# Mutating an antibody Fv against a PadR family regulator

The starting design was an antibody Fv aimed at a PadR family transcriptional regulator from Bacillota. All structures here were modelled and all binding outcomes predicted; nothing was measured.

Target sequence: MDGHDARKPNAPCVQGRMAKFMEPCLLLLLRGQRSHGYELMERLGDLGFEGTSSDMATLYRTLRQLEDDGMVLSEWEEGSQGPKKRVYELTEDGLILLENWALVIKENRDRLARFLVKYEQ

Starting design: VH: EVQLVESGGGLVRPGRSLRLSCTVSGFPNVVPSISWVRQAPGKGLEWISFIRIEEFGGTKEYAASVKGRFTISRDDSKNIAYLQMNSLKTEDTAVYYCTRVVTGRFSRRIRYRINVWGQGTTVTVSS VL: DIQMTQSPSSLSASVGDRVTITCRTSQDISDYLAWYQQKPGKAPKLLIFDADRLKTGVPSRFSGSGSGTVFTLTISSLQPEDFAAYYCQQTLELPITFGQGTRLEIK

The predicted pose of the binder on its target:
């Protein structure tokens, strides 16, 4: 079995654009429920993230920036036994930011669809 | 990043009215939760009014010192929050700051953290 | 309403000193406390939120501690640019209330 994952982009600039997609993905996952950072990384797998050490670093940097900007909040998990874990949740402003991201993403989807139509011609 | 710019301050006589504006930029197409905080010359900070982001009820609150005289409002289409100040008194003389308040977790305790401050606009009430 | 009392009201210190400002609250506010710095003629800025969490970009010589009803802001090695007023704020409920402020003067 060869080790190549056909879903992984081969070009550095394409991979860099996936990293910039991290913010709206985190907002989306936090809309539905509070989550730990490691749980968020697992759930990001459905959105194309592989859980590399680079993805984990980007996840925590993004969460820190979102919290600093007031788009998420976090706290230590109450009543937990064993190592304490940080739980994240979306703020009111974070939901509004997500809604704006959804509009932007729809526009980009439409642009990409037009590109592919022309490409297939 | 969210930025706030106040305008509308000036010199007015007691009993007159003045409307302050807070222009919001760097936030998507709605006015976030906004508070007004004032600072009289040489004095500390005094919270005076709050308006919650419209999607979450748009509720308005006032400090006792201004209740009945001041009205907070918003126009989301213009990205502006307003403070209408009626029956002004000399004690209302202050720098007025527009502030963005981080409002909370949906079903949990709300954190009223002031995350962003405008530069302030000066209101002087004197004869 | 939650009353906030800062001590001291003013303070003189030298560059390099360790400075501590205390904020006491009239009721338990858990960790729902923020610290602001205000330089002369400027708007306040957020230094610390949730009692001990440093805002991005704030120098590491600033730290916060406390929970419940007693909180401290500490500057471990005072710098000339730290001349300012400092305010605590409870973030738990409306009405938003502030401490009366601490004016820090450099000797």
């Amino acid at each position: 079995m060869d080790g190549h994952d056909a879903r992984k982009p081969n070009a550095p600039c394409v991979q860099g654009r996936m990293a910039k997609f991290m913010e709206p993905c985190l907002l989306l996952l936090l809309r539905g429920q509070r989550s730990h950072g490691y749980e968020l990384m697992e759930r990001l797998g459905d959105l194309g993230f592989e859980g590399t050490s680079s993805d984990m670093a980007t996840l925590y940097r993004t969460l820190r920036q979102l919290e600093d900007d007031g788009m998420v909040l976090s706290e230590w998990e109450e009543g937990s036994q064993g190592p304490k874990k940080r739980v994240y949740e979306l703020t009111e402003d974070g939901l509004i930011l997500l809604e704006n991201w959804a509009l932007v993403i729809k526009e980009n989807r439409d642009r990409l669809a037009r590109f592919l139509v022309k490409y297939e011609q | 990043e969210v930025q706030l710019v106040e305008s509308g301050g000036g010199l007015v006589r007691p009993g007159r009215s003045l409307r302050l504006s807070c222009t919001v930029s760097g936030f998507p197409n709605v006015v976030p939760s906004i508070s007004w905080v004032r600072q009289a010359p040489g004095k500390g900070l005094e919270w005076i009014s709050f308006i919650r982001i419209e999607e979450f009820g748009g509720t308005k609150e006032y400090a006792a010192s201004v209740k009945g005289r001041f009205t907070i409002s918003r126009d989301d289409s213009k990205n502006i929050a307003y403070l209408q100040m009626n029956s002004l008194k000399t004690e209302d003389t202050a720098v007025y700051y527009c502030t963005r308040v981080v409002t909370g977790r949906f079903s949990r305790r709300i954190r009223y953290r002031i995350n962003v401050w405008g530069q302030g606009t000066t209101v002087t009430v004197s004869s | 309403d939650i009353q906030m009392t800062q001590s001291p009201s003013s303070l003189s210190a030298s560059v390099g000193d360790r400075v501590t400002i205390t904020c006491r609250t009239s009721q338990d506010i858990s960790d729902y406390l923020a610290w602001y710095q205000q330089k002369p003629g400027k708007a306040p800025k957020l230094l610390i939120f949730d009692a001990d969490r440093l805002k991005t970009g704030v120098p590491s010589r600033f730290s916060g501690s406390g929970s419940g009803t007693v909180f401290t802001l500490t500057i471990s090695s005072l710098q000339p640019e730290d001349f300012a007023a400092y305010y605590c704020q409870q973030t738990l409920e409306l009405p938003i209330t502030f401490g009366q402020g601490t004016r820090l003067e450099i000797k």

H: and L: mark the antibody's heavy and light chains, each numbered sequentially, and residues without a prefix belong to the target.

The Fv sat on an acidic surface with exposed hydrophobic patches. In CDR-H1, H:Phe27 lay against Met71, Asp93 and Ile96. In CDR-H2, H:Ile53 and H:Phe56 covered Glu92, Leu95 and Ile96 on a helix, and H:Arg52 formed a salt bridge with Glu92. CDR-H3 paired H:Arg100 with Asp93 and reached Leu73 on a strand, while CDR-L2 met Glu67 and Asp68 with L:Arg53 and L:Lys55.

## Variant 1: H:Pro32Tyr + H:Arg113Asn

In the modelled complex, this variant was predicted to bind less favorably than the starting design. H:Tyr32 rested on Asp93, which the proline had only grazed. In CDR-H3, H:Arg113 had hydrogen-bonded to the Glu67 backbone, whereas the shorter asparagine found no lasting partner. H:Phe27 also lost Asp93 and Ile96, and H:Pro28 moved from Asn100 to Met71, so a disturbed CDR-H1 may have contributed. Neither mutation was kept.

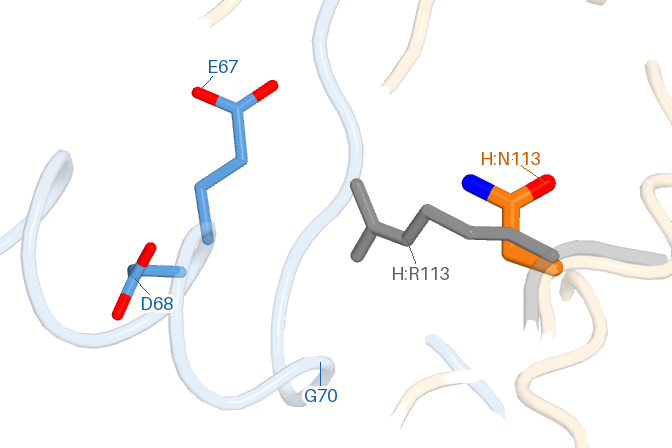
H:Arg113Asn near Glu67, Asp68 and Gly70, with the old side chain gray, the new one orange and target residues blue. Each close-up shows one of several predicted models, with close polar atoms joined by dashes; a bond that most other predictions lack is treated as absent in the text.

## Variant 2: H:Gly104Asn + H:Arg105His

Predicted affinity was similar to that of the running best, still the starting design. Like the glycine, H:Asn104 only skimmed the target. H:Arg105 had been at the margin of Glu89 and Leu90, while the histidine packed against Leu90 and Thr91 and made a backbone hydrogen bond with Leu90. This closer fit brought no net benefit, and the pair was dropped.

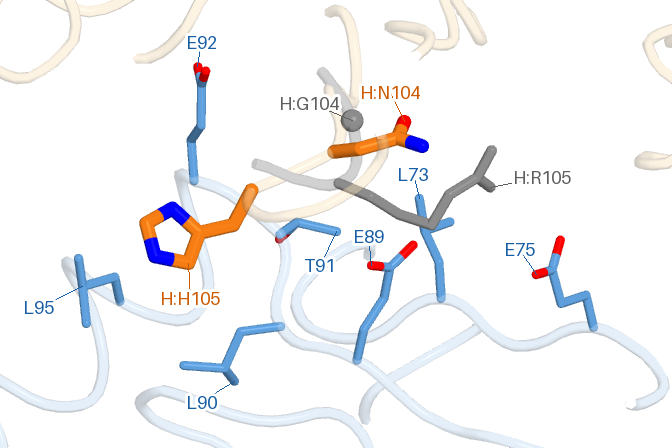
H:Gly104Asn and H:Arg105His beside Leu73, Glu89, Leu90, Thr91 and Glu92.

## Variant 3: H:Phe27Leu + H:Phe56Trp

Next to the running best, this variant was predicted to bind far worse. H:Phe27 had covered Met71, Asp93 and Ile96, and H:Phe56 had covered Glu92 and Leu95. The variant could not be placed reliably on the target, so its contacts were unknown. Leucine offers less flat surface and tryptophan needs more room, and either could have spoiled the fit. Both phenylalanines stayed.

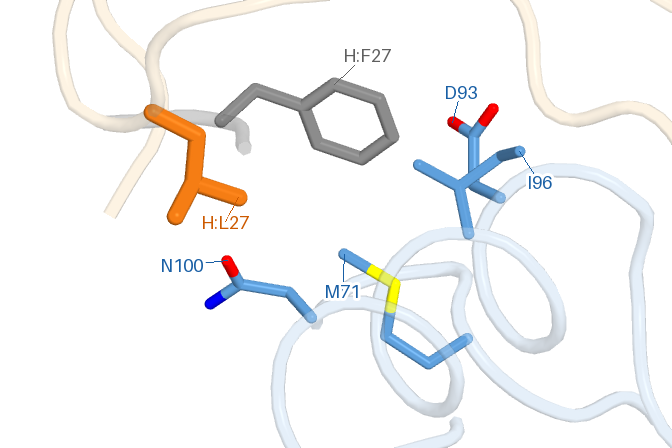
H:Phe27Leu near Met71, Asp93, Ile96 and Asn100, with the variant laid onto the earlier pose.

## Variant 4: H:Thr103Ile + H:Gly104Arg + H:Arg113Gly

This variant was computed to be about as effective a binder as the running best. H:Ile103 replaced the threonine's hydrogen bond to Glu92 with packing and a backbone bond. Unlike the glycine, H:Arg104 packed on Leu73 and formed salt bridges with Glu75 and Glu89, though it also approached the positive Arg34. H:Gly113 gave up the bond to Glu67, and L:Lys55 lost its salt bridge with Asp68. Gains and losses may have cancelled, and nothing was carried forward.

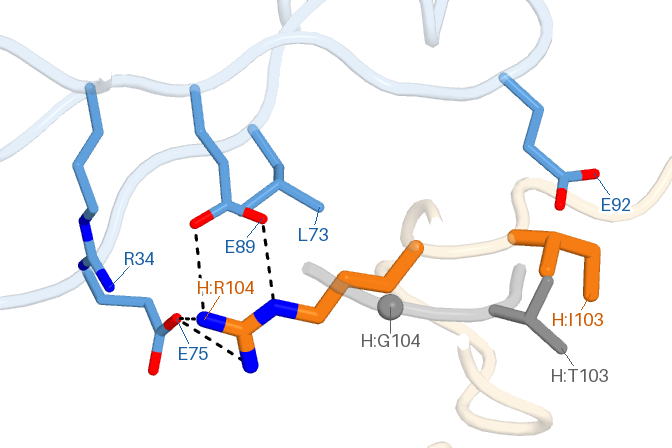
H:Thr103Ile and H:Gly104Arg among Arg34, Leu73, Glu75, Glu89 and Glu92.

## Variant 5: H:Phe106Ile + L:Tyr32Phe

For this variant, predicted binding improved. H:Phe106 had only brushed Glu89 and Leu90, but the smaller, branched isoleucine settled against Leu73, Ser74, Glu75 and Glu89 on the strands. H:Phe56 also gained contact with Ile96. L:32 in CDR-L1 had no stable contact with either side chain, making the isoleucine the likelier cause, although it was not tested alone. This variant became the running best.

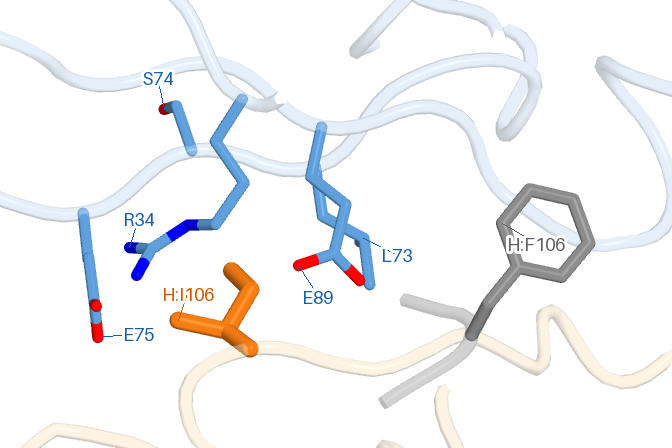
H:Phe106Ile near Leu73, Ser74, Glu75 and Glu89, with the old binder laid onto the new pose.

## Variant 6: H:Ile53Leu + H:Glu55Lys + H:Asn115Trp

In the modelled complex, this variant was predicted to bind more favorably than the running best. H:Leu53 touched Glu92 and Ile96, where the isoleucine had by then reached only Glu92. H:Glu55 had faced the like charge of Glu99; lysine formed a salt bridge there and laid its hydrocarbon stem along Leu95 and Ile96. H:Trp115 kept the asparagine's hydrogen bond to the Asp68 backbone and added packing on Asp68 and Gly70. Nearby, H:Arg105 paired with Glu75. Better charge matching and broader packing plausibly both helped, and all three mutations were carried forward.

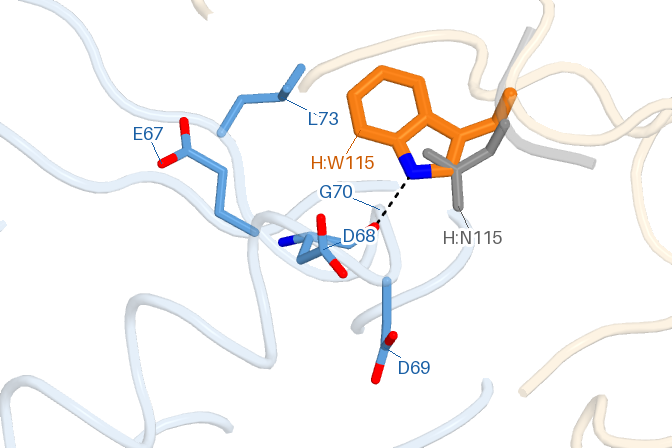
H:Asn115Trp beside Glu67, Asp68, Asp69, Gly70 and Leu73.

## Variant 7: H:Leu53Tyr + H:Gly104Gln + H:Arg105Glu

Computed affinity was similar to that of the running best. H:Tyr53 kept the leucine's contacts and added packing and a hydrogen bond at Asp93. H:Gln104 leaned on Leu73 but lost the glycine's backbone bond to Glu92. H:Glu105 gave up the Glu75 salt bridge and sat near the negative Glu92. The new contacts may have offset that mismatch, and the running best was unchanged.

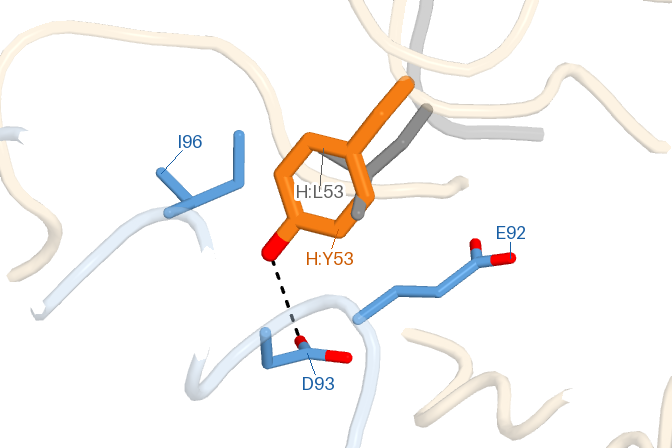
H:Leu53Tyr beside Glu92, Asp93 and Ile96.

## Variant 8: H:Lys55Glu + H:Arg105Gln + L:Leu54Lys

Next to the running best, this variant was predicted to bind about equally well. H:Glu55 again faced Glu99 and packed only on Ile96. H:Gln105 traded the arginine's Glu75 salt bridge for packing on Leu90 and Thr91 and a backbone bond with Leu90. L:Lys54 lost the leucine's faint contact with Arg64. The contacts did not fully explain the tie, but it suggested that neither salt bridge was essential. The mutations were not kept.

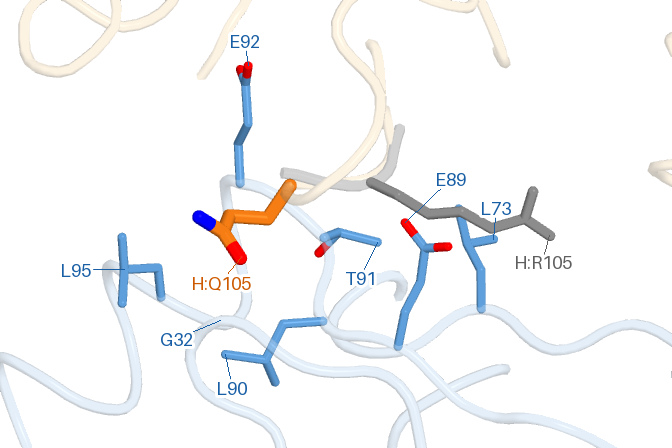
H:Arg105Gln near Leu73, Glu89, Leu90, Thr91 and Glu92.

## Variant 9: H:Arg105Lys + H:Arg113Tyr + L:Thr56Glu

This variant was predicted to be a stronger binder than the running best. H:Lys105 preserved the packing on Leu73 and Glu89 and formed salt bridges with both Glu75 and Glu89, where arginine had paired only with Glu75. H:Arg113 had by now been just grazing Leu73; the tyrosine packed against it, as did H:Trp115. L:Glu56 lay against Arg64 and Asp68 without the threonine's hydrogen bonds. Covering the hydrophobic Leu73 and pairing with the adjacent acids may have outweighed that loss. All three mutations entered the running best.

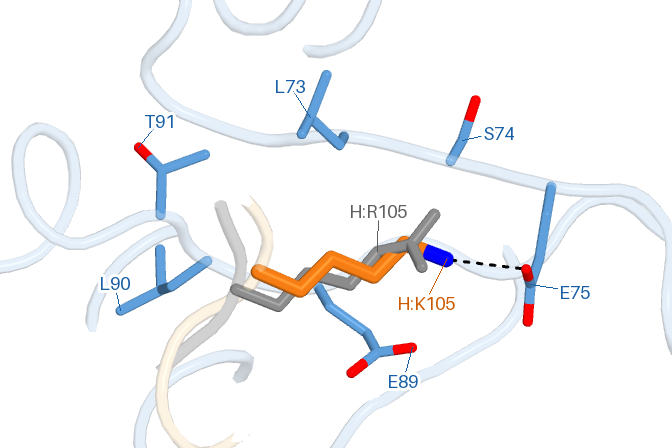
H:Arg105Lys beside Leu73, Glu75, Glu89 and Leu90.

## Variant 10: H:Phe27Tyr + H:Gly104Lys + L:Phe49Leu

For this variant, predicted binding deteriorated. H:Tyr27 gained a hydrogen bond to Asp93 but let go of Ile96. H:Lys104 reached much further than glycine, packing on Leu73, Glu89 and Leu90 and pairing with Glu89, while H:Lys105 lost Leu73. In the framework, L:Leu49 no longer rested on Glu67 as the phenylalanine had. The new polar bonds apparently did not repay the lost packing, and the variant was set aside.

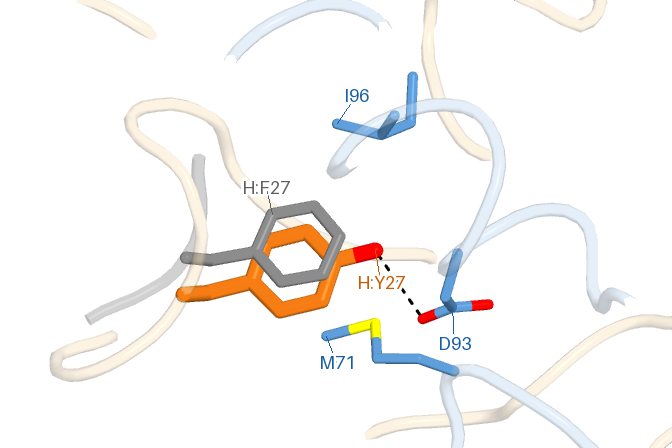
H:Phe27Tyr against Met71, Asp93 and Ile96.

## Variant 11: H:Lys55Thr + H:Phe56Tyr + H:Gly104Arg

In the modelled complex, this variant was predicted to bind far less favorably than the running best. H:Thr55 retained only Ile96 and H:Tyr56 only Glu92, so both released Leu95. H:Arg104 took up Leu73 and Glu89, while H:Lys105 lost its packing on them and its Glu75 salt bridge. Earlier variants had tolerated arginine at H:104 and the loss of H:Lys55, which cast suspicion on the tyrosine or on the combination. None was kept.

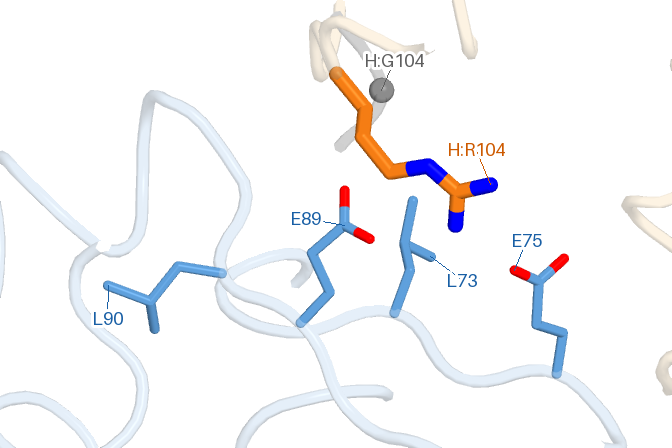
H:Gly104Arg beside Leu73, Glu75, Glu89 and Leu90.

## Variant 12: H:Phe27Asn + H:Phe56Asn

Predicted affinity was far lower than that of the running best. H:Asn27 held none of the phenylalanine's contacts, and H:Asn56 offered a hydrogen bond to Glu92 in place of packing on Glu92 and Leu95. The Fv shifted, and CDR-H1 lost contacts with Asn100. Small polar amides were probably poor substitutes for rings on these hydrophobic patches, and the phenylalanines remained.

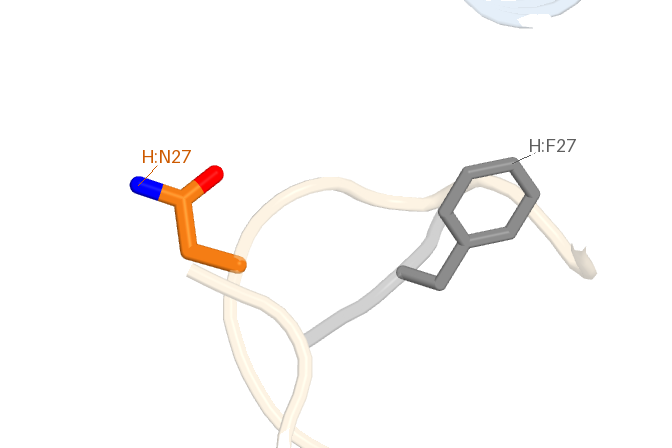
H:Phe27Asn, with the old binder laid onto the new pose and no target residue near enough to draw.

## Variant 13: H:Val30Ile + H:Thr103Ser + H:Lys105Val

Next to the running best, this variant was predicted to bind far worse. H:Ile30 pressed on Ile96, which valine had only grazed, while H:Phe27 lost that residue and CDR-H1 lost contacts with Asn100. H:Ser103 bonded to Glu92 through the backbone instead. H:Val105 left Glu75 and Glu89 for Leu90, Thr91 and Glu92. Glutamine had made a similar move without a net cost, so the lost salt bridges were unlikely to be the whole explanation. The variant was discarded.

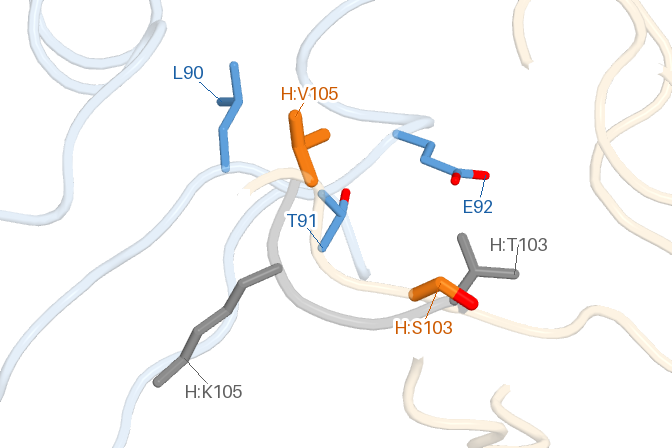
H:Thr103Ser and H:Lys105Val near Leu90, Thr91 and Glu92, with the old binder laid onto the new pose.

## Variant 14: H:Pro28Phe + H:Val102Asn + H:Thr103Ser

This variant was computed to be a much weaker binder than the running best. H:Phe28 added Met71 to the proline's contacts with Ile96, Leu97 and Asn100, but H:Phe27 lost Met71 and Ile96. H:Asn102 replaced the valine's packing on Gly70 with a hydrogen bond to its backbone, and H:Ser103 still bonded to Glu92. L:Asp50 and L:Glu56 came near the like charges of Glu67 and Asp68. Displacement of H:Phe27 was one plausible cause, and none of the mutations was kept.

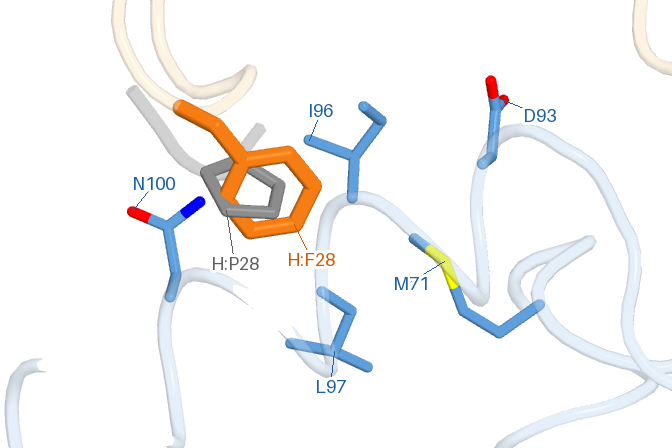
H:Pro28Phe among Met71, Ile96, Leu97 and Asn100.

## The final design and what the target favors

The best design was variant 9, which also carried the mutations of variants 5 and 6. It was predicted to bind far better than the start, with a confidently modelled interface.

Final design: VH: EVQLVESGGGLVRPGRSLRLSCTVSGFPNVVPSISWVRQAPGKGLEWISFIRLEKFGGTKEYAASVKGRFTISRDDSKNIAYLQMNSLKTEDTAVYYCTRVVTGKISRRIRYYIWVWGQGTTVTVSS VL: DIQMTQSPSSLSASVGDRVTITCRTSQDISDFLAWYQQKPGKAPKLLIFDADRLKEGVPSRFSGSGSGTVFTLTISSLQPEDFAAYYCQQTLELPITFGQGTRLEIK

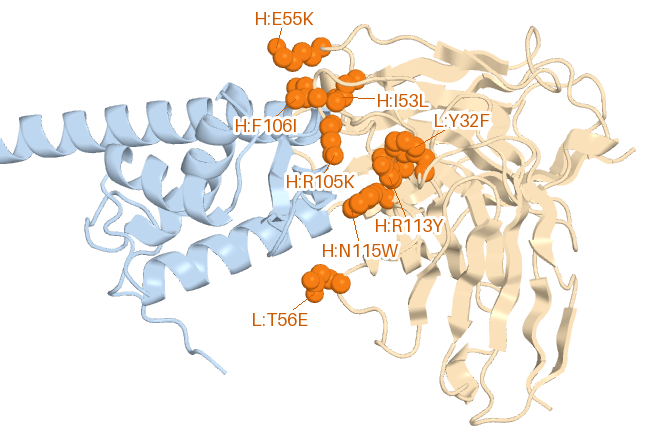
The final complex, with the target pale blue, the binder pale orange and side chains that differ from the start as orange spheres.

Because mutations always came in groups, the preferences of single positions remained inferences. The predictions favored phenylalanine at H:27, over Met71 and Ile96, and at H:56, over Glu92 and Leu95. Every variant that replaced either fared worse, even with another aromatic. The predictions also favored compact aliphatic side chains at H:53 and H:106, the latter finally lying on Leu90, Thr91, Glu92 and Leu95, and aromatics at H:113 and H:115 around Leu73.

The target's acids suited positive partners. H:Arg52, H:Arg100, L:Arg53 and L:Lys55, never mutated, met Glu92, Asp93, Glu67 and Asp68, respectively. Lysines at H:55, facing Glu99, and H:105, facing Glu75 and Glu89, accompanied predicted gains but were not indispensable.

The predictions gave no reason to enlarge H:Gly104, and they disfavored variants with serine at H:103 or bulkier CDR-H1 residues that coincided with H:Phe27 leaving Ile96. Overall, they favored keeping the hydrophobic patches covered and adding charge pairs around them, without trading that packing for extra polar bonds.